Designing a nanobody against a bacterial thioredoxin family protein

The target, a bacterial thioredoxin family protein: MDNKLKISTLEELEIILSSQKAVLLYFSTTSCNVGEALEPKIIALINSSFPKISFYSIDINFSPDIAAKFSAFVEPTILVFFEGKETIRKSRNISVFELQETIQRLYNLIFE

The starting binder, a nanobody: QVQLVESGGGLAKPGGSLRLSCVATGTLGRVVNMGWYRQAPGKDRELVAEIYSRGLIRYADSVKGRFTISRDDAKNAVYLQMSDLKSEDTAVYYCNIFTLRDLGPTRQIVDYWGQGTRVTVSS

Predicted starting complex, target first:
Amino acid sequence: MDNKLKISTLEELEIILSSQKAVLLYFSTTSCNVGEALEPKIIALINSSFPKISFYSIDINFSPDIAAKFSAFVEPTILVFFEGKETIRKSRNISVFELQETIQRLYNLIFE
Amino acid sequence: QVQLVESGGGLAKPGGSLRLSCVATGTLGRVVNMGWYRQAPGKDRELVAEIYSRGLIRYADSVKGRFTISRDDAKNAVYLQMSDLKSEDTAVYYCNIFTLRDLGPTRQIVDYWGQGTRVTVSS
């Protein structure tokens, strides 16, 4: 499941952002211990509380053109798109609780 | 600049009623939701009631059946009708309006808070 959720090209990403109402992009590298520890918590949050948000992982080193397009070189970086627009941006010391609170009101607007 | 002006707080007896009002001055962006929060001495701020622009309404369990939230979009106003007041309802009540500002490819969240209105319920 997690391996099928990786995005490597701008073409794939543009299709996803244009076709899906809510998308979370997780930017990291395999060399970032903080990013590796946080990612499972974000996946669990999405699956349990926000099942209509699509999760995608992006490796900054493998896809530097995607990181450049979104200025997402700080790891970890989380971008949440609603209706194709970047609406939430969190980097470095990301609180899962604060992220959940911010997502919840936008999620309720769109899906409830 | 947007400012939230709260009114309607004060002293009430148990079983009594108060109506809180919050009016936004200035121009709001796209409103996501409006709500009321409260903070009692020594406690964290908690949600009391919220109303989404699409009409979804949510209440804290402790106030269900006693409090009613409503809005007036023409006045950029949100109200809280508080009935059957209890001493546990004593707190400072804060109005919140959560908005979005469209910036082209991105959106900015703009979250407005009032200064608070005190509600005291005592015999």

Every structure and binding effect described here is computed, not measured. Residues are numbered sequentially along each chain, without an antibody numbering scheme.

The target site combines a loop and strand, from Glu83 to Thr87, with a helix near the C-terminus that presents Arg105, Leu106, Asn108 and Leu109. The binder's CDR3 loop runs along the strand and reaches the helix. CDR2 meets the end of that helix, and CDR1 touches target Glu83 and Leu109. Every mutation is in the binder, and each mutant is built from and compared with the best design so far.

1. Problem: What does Glu50Asn do to binding? Solution: It is predicted to impair binding, so the starting design stays. In CDR2, Glu50 grazes target Arg105, whereas Asn50 makes no lasting contact. Binder Arg54 also loses its hold on target Leu109 and Ile110. The acid may supply a useful attraction to Arg105 even without a salt bridge.

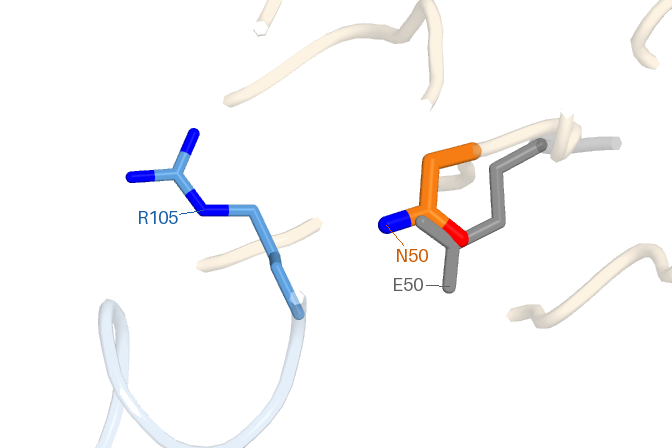
Glu50Asn near target Arg105, with the old side chain gray, the new one orange and target residues blue. These views use one predicted model apiece and draw its polar contacts as dashes; only those that persist from model to model count as bonds in the text.

2. Problem: Would Val31Arg + Arg58His disrupt binding? Solution: No, predicted binding improves, and both mutations are carried forward. In CDR1, Val31 has no stable partner, but Arg31 forms a salt bridge with target Glu83 and lies against Leu109 and Ile110, despite nearing the target's positive Lys21. In CDR2, position 58 only brushes target Asn108 either way. The binder also shifts, and its Arg30 gives up target Glu83, so neither mutation can take sole credit.

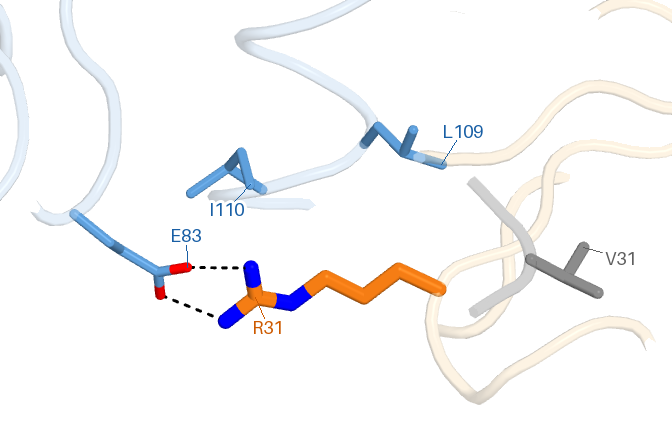
Val31Arg with target Glu83, Leu109 and Ile110, the old binder overlaid on the new pose.

3. Problem: Would Tyr52Met + Arg107Lys be preferred over the best design so far? Solution: No, the existing design is predicted to bind better and stays. In CDR2, Met52 keeps tyrosine's contact with target Asn108 but trades Leu109 for Glu112. In CDR3, Lys107 reproduces arginine's contacts, including the salt bridge to target Glu83. Losing the ring against leucine might matter, but the paired mutations leave the cause open.

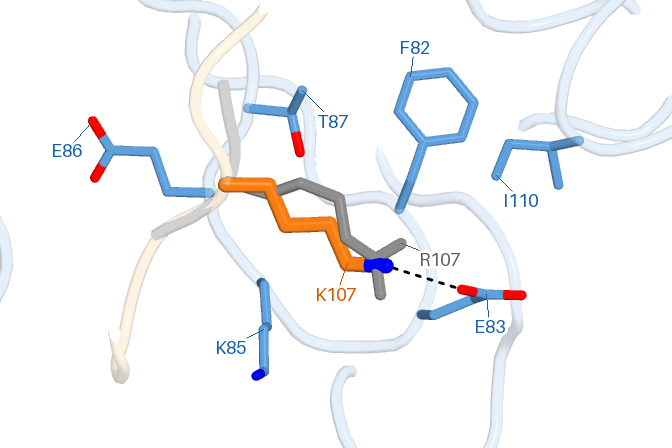
Arg107Lys with target Glu83, Lys85, Glu86 and Thr87.

4. Problem: A colleague thinks Thr99Gln weakens binding; does it? Solution: No, predicted binding is comparable, and Thr99 stays. Both side chains at this CDR3 position merely skim target Leu109, and the longer amide finds no new partner.

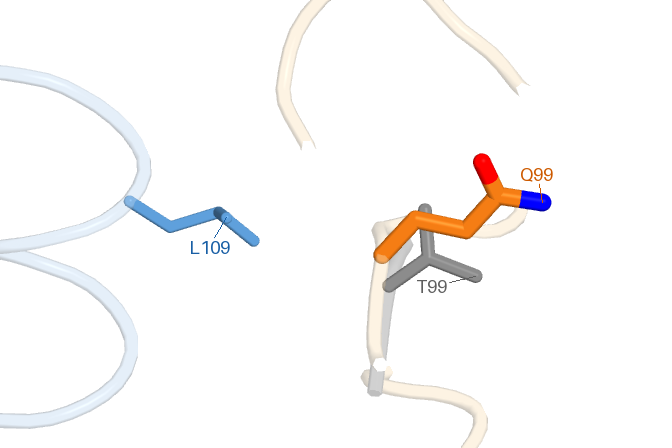
Thr99Gln beside target Leu109.

5. Problem: How does Thr99His affect binding? Solution: Computed binding is about unchanged, and the mutation is not kept. His99 gives up the faint touch on target Leu109, and binder Phe98 loses contact with that leucine too. Threonine's own contact therefore seems to contribute little.

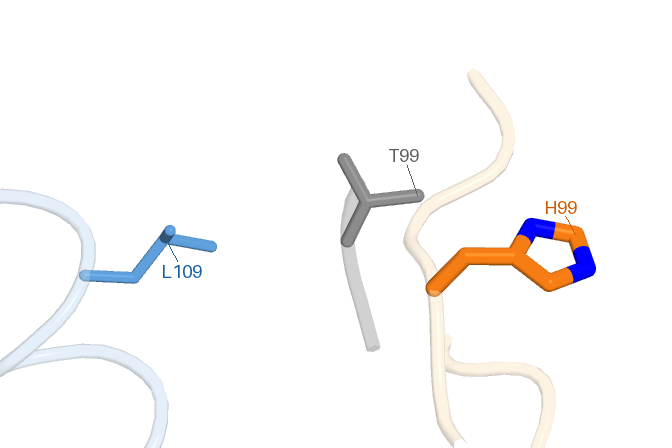
Thr99His shown with target Leu109.

6. Problem: Would Thr99Asp disrupt binding? Solution: Yes, binding is predicted to weaken, so Thr99 remains. Asp99 has no persistent target partner, and binder Arg31 loses both its salt bridge to target Glu83 and its contact with Leu109. Since glutamine and histidine are tolerated, the negative charge is a plausible cause, perhaps by disturbing CDR1.

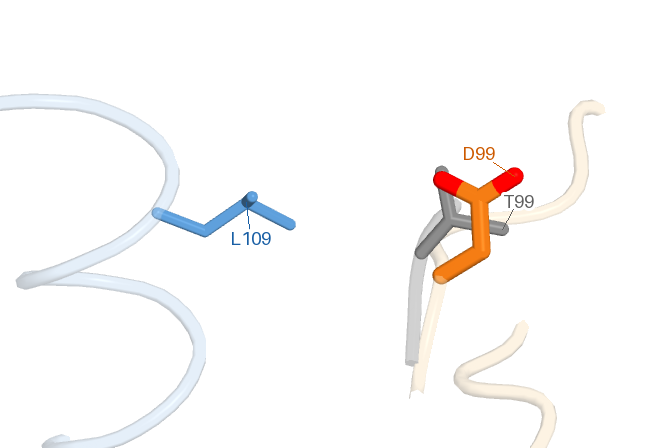
Thr99Asp shown with target Leu109.

7. Problem: Would the Thr106Ser mutant be the better choice for engaging the target? Solution: No, neither design is predicted to bind better, and Thr106 stays. Both CDR3 residues rest against target Glu86, which suggests that threonine's extra methyl group is dispensable.

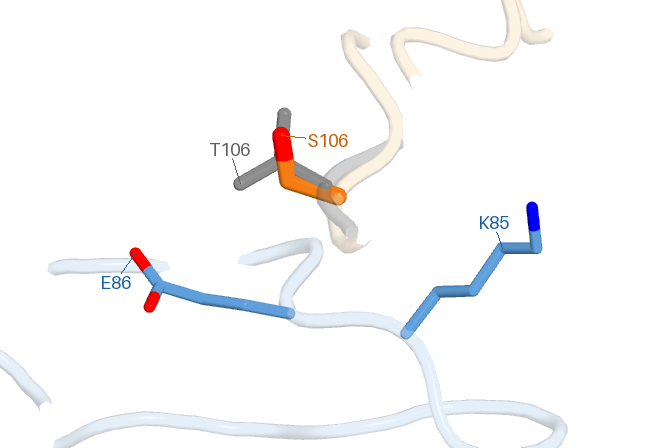
Thr106Ser beside target Lys85 and Glu86.

8. Problem: Is it true that Arg107Lys alone makes a poorer binder? Solution: Yes, predicted binding falls, and the mutant is set aside. Lysine keeps the salt bridge to target Glu83 and the backbone hydrogen bond with Glu86, but loses Thr87. Binder Pro105 also loses its backbone bond to target Glu86. Positive charge alone appears insufficient, and arginine's broad, flat end may cover the strand better.

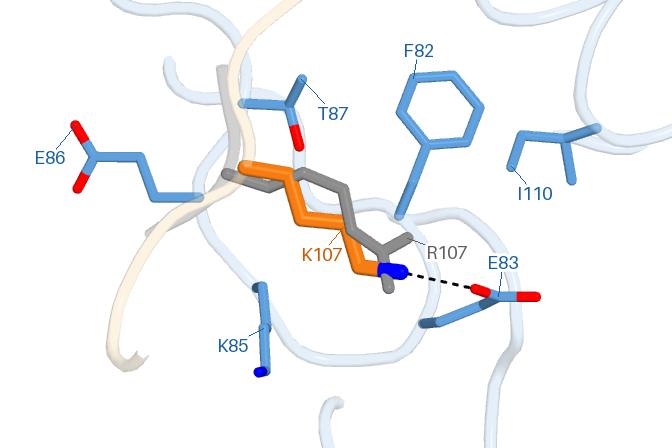
Arg107Lys among target Phe82, Glu83, Lys85, Glu86 and Thr87.

9. Problem: What does Arg107Tyr do to binding? Solution: It enhances predicted binding and gives the new best design so far. Tyr107 replaces the salt bridge to target Glu83 with a hydrogen bond, keeps the strand contacts, and adds close contact with target Phe82 and Glu83. Elsewhere, binder Phe98 gains target Leu106, and binder Asp102 forms a salt bridge with target Lys85. Together with the lysine result, this suggests that a flat surface able to donate a hydrogen bond matters more here than charge.

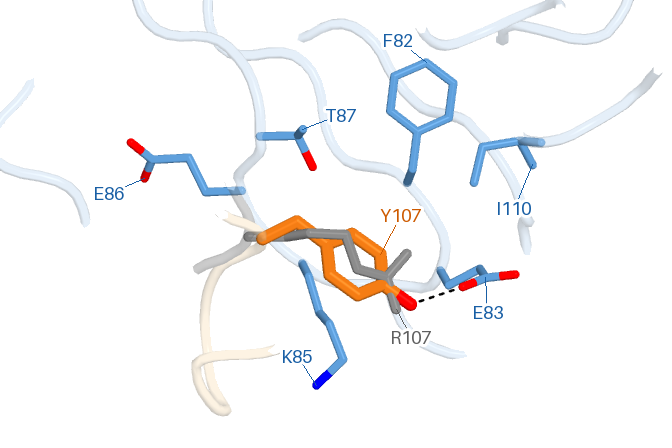
Arg107Tyr among target Phe82, Glu83, Lys85, Glu86 and Thr87.

10. Problem: Would Gly104Ser disrupt binding? Solution: No, modelled binding looks undisturbed, though Gly104 is retained. This CDR3 glycine hydrogen-bonds through its backbone to target Lys85, while serine only grazes the lysine. That bond is apparently not essential.

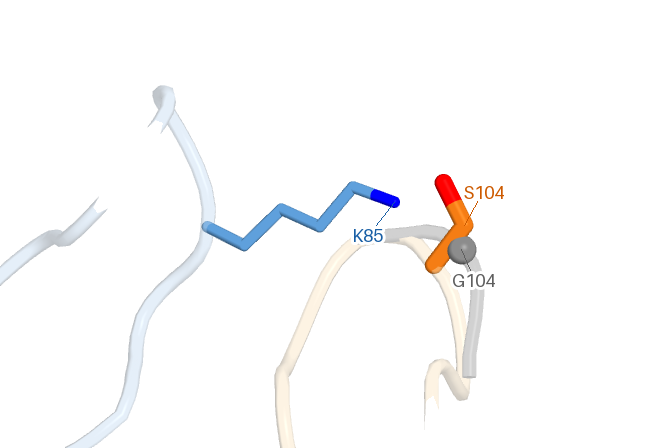
Gly104Ser next to target Lys85.

11. Problem: Would Ile109Pro be preferred over the best design so far? Solution: Yes, it is predicted to bind better and is carried forward. In CDR3, Ile109 leans on target Leu106, whereas proline touches both Leu106 and Thr87, spanning helix and strand. Its ring restricts the backbone and may steady the loop in a suitable shape. Binder Tyr52 also rearranges, leaving target Leu109 for Glu112 and gaining a hydrogen bond to Asn108.

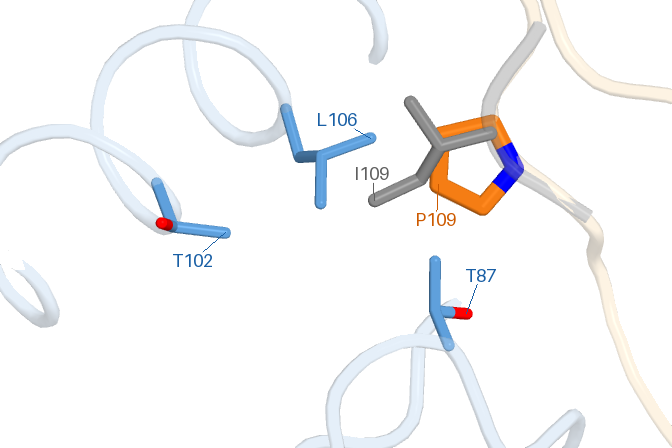
Ile109Pro with target Thr87, Thr102 and Leu106.

12. Problem: Does Val32Gly + Tyr52Asn bind more poorly, as a colleague suspects? Solution: No, computed binding is comparable, and neither mutation is adopted. Position 32 in CDR1 only skims target Leu109 either way. Asn52 loses tyrosine's contacts with target Asn108 and scarcely reaches Glu112. Binder Arg54 gains a hydrogen bond to the backbone of target Glu112, which may compensate, but the contacts do not fully explain this tolerance.

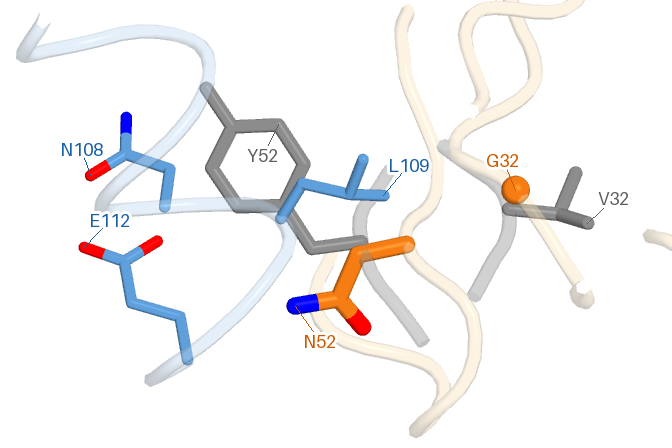
Val32Gly + Tyr52Asn with target Asn108, Leu109 and Glu112.

13. Problem: What is the effect of Phe98Ser + Tyr107Arg? Solution: Predicted binding is severely impaired, and both mutations are discarded. In CDR3, Phe98 covers target Arg105, Leu106 and Leu109, a surface that little serine hardly reaches. Arg107 restores the salt bridge to target Glu83 but loses Phe82. Mutant 9 suggests that this reversal costs something, and removing the phenylalanine ring probably adds to the loss, though its share is not isolated.

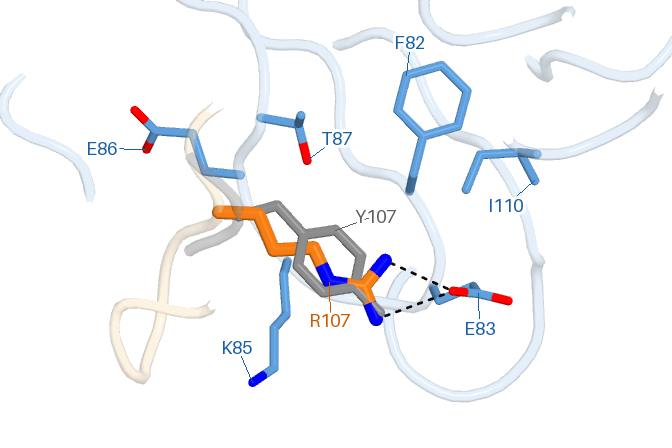
Tyr107Arg among target Phe82, Glu83, Lys85, Glu86 and Thr87.

14. Problem: Would Arg54Leu disrupt binding? Solution: No, binding is expected to stay about the same, and Arg54 remains in CDR2. Leucine still lies against target Glu112 but loses the backbone hydrogen bond to it. It also removes a positive charge from beside target Lys21, so the loss and the relief may cancel.

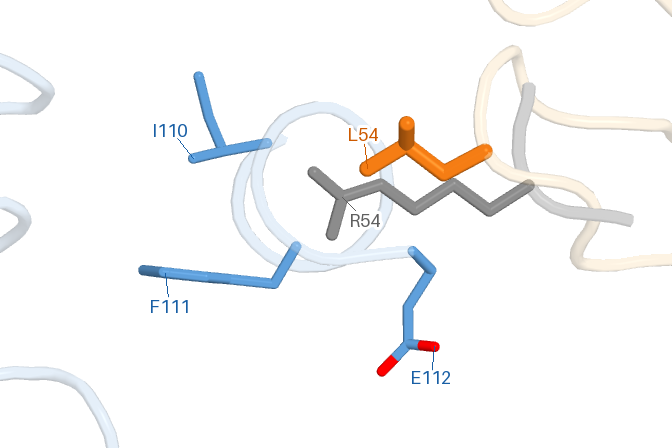
Arg54Leu with target Ile110, Phe111 and Glu112.

15. Problem: Would Arg31Thr + Leu56Ser be preferred for engaging the target? Solution: Yes, it is predicted to bind better, and both mutations are kept. Thr31 retains target Leu109 and gives up Glu83 and Ile110, while ending arginine's like-charge approach to target Lys21. In CDR2, Leu56 simply rests on target Glu112, whereas Ser56 adds hydrogen bonds to its backbone and side chain. A small polar residue plausibly suits this acidic chain end, but the contributions of the two mutations cannot be separated.

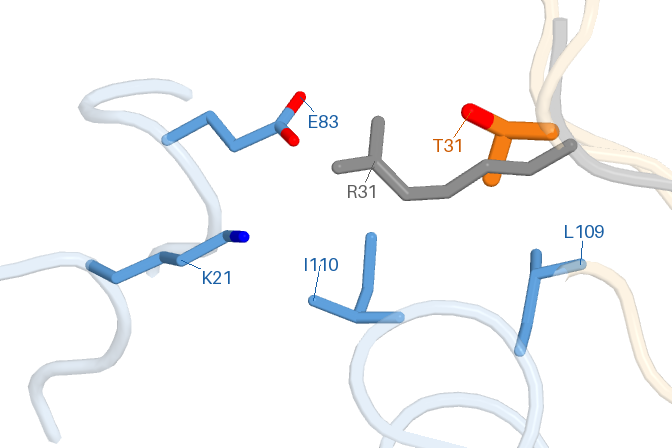
Arg31Thr with target Lys21, Glu83, Leu109 and Ile110.

16. Problem: A colleague expects Phe98Trp to bind more poorly; should we agree? Solution: Yes, predicted binding is far weaker, and Phe98 stays. Tryptophan touches the same target residues, Arg105, Leu106 and Leu109, yet binder Thr31, Asn33 and Ser53 all lose contacts with target Leu109. The larger ring may wedge the neighbouring loops away from the helix.

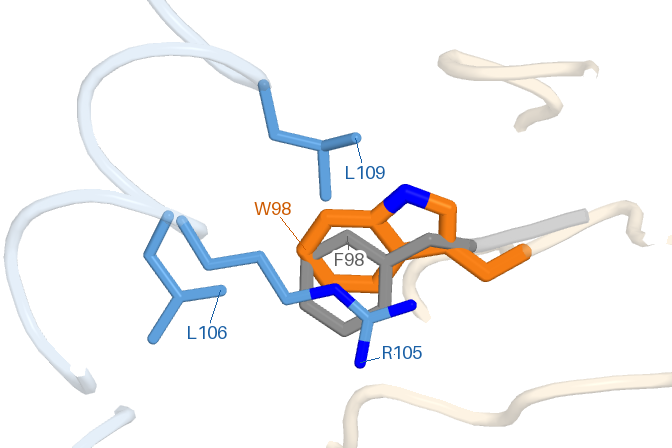
Phe98Trp against target Arg105, Leu106 and Leu109.

The best design overall is mutant 15, which carries Val31Thr + Leu56Ser + Arg58His + Arg107Tyr + Ile109Pro relative to the start. It is predicted to bind far better than the starting nanobody, and its interface is modelled with confidence.

Its sequence: QVQLVESGGGLAKPGGSLRLSCVATGTLGRTVNMGWYRQAPGKDRELVAEIYSRGSIHYADSVKGRFTISRDDAKNAVYLQMSDLKSEDTAVYYCNIFTLRDLGPTYQPVDYWGQGTRVTVSS

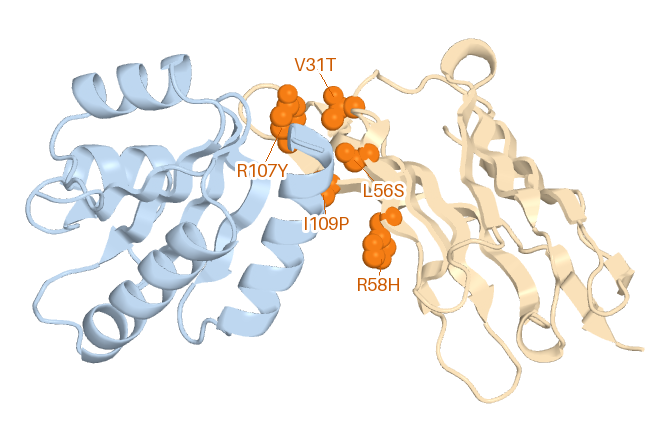
The whole final complex, with the target pale blue, the binder pale orange and side chains that differ from the start as orange spheres.

What does this target want from a binder? The predictions favor a CDR3 that fits both helix and strand. Binder Phe98 covers target Arg105, Leu106 and Leu109; binder Tyr107 offers a flat ring to target Phe82 and a hydrogen bond to Glu83; and binder Pro109 spans target Thr87 and Leu106. Around them, the loop's backbone pairs with target Glu86, while binder Asp102 and Asp111 form salt bridges with target Lys85 and Arg105, respectively.

At the edges, the predictions favor keeping binder Glu50 and using small polar residues at 31 and 56, tested only as a pair, to meet target Leu109 and Glu112. Binder positions 54, 104 and 106 tolerate the substitutions tried. The predictions argue against aspartate at 99, a positive side chain in place of Tyr107, and a bulkier residue, or probably a much smaller one, in place of Phe98.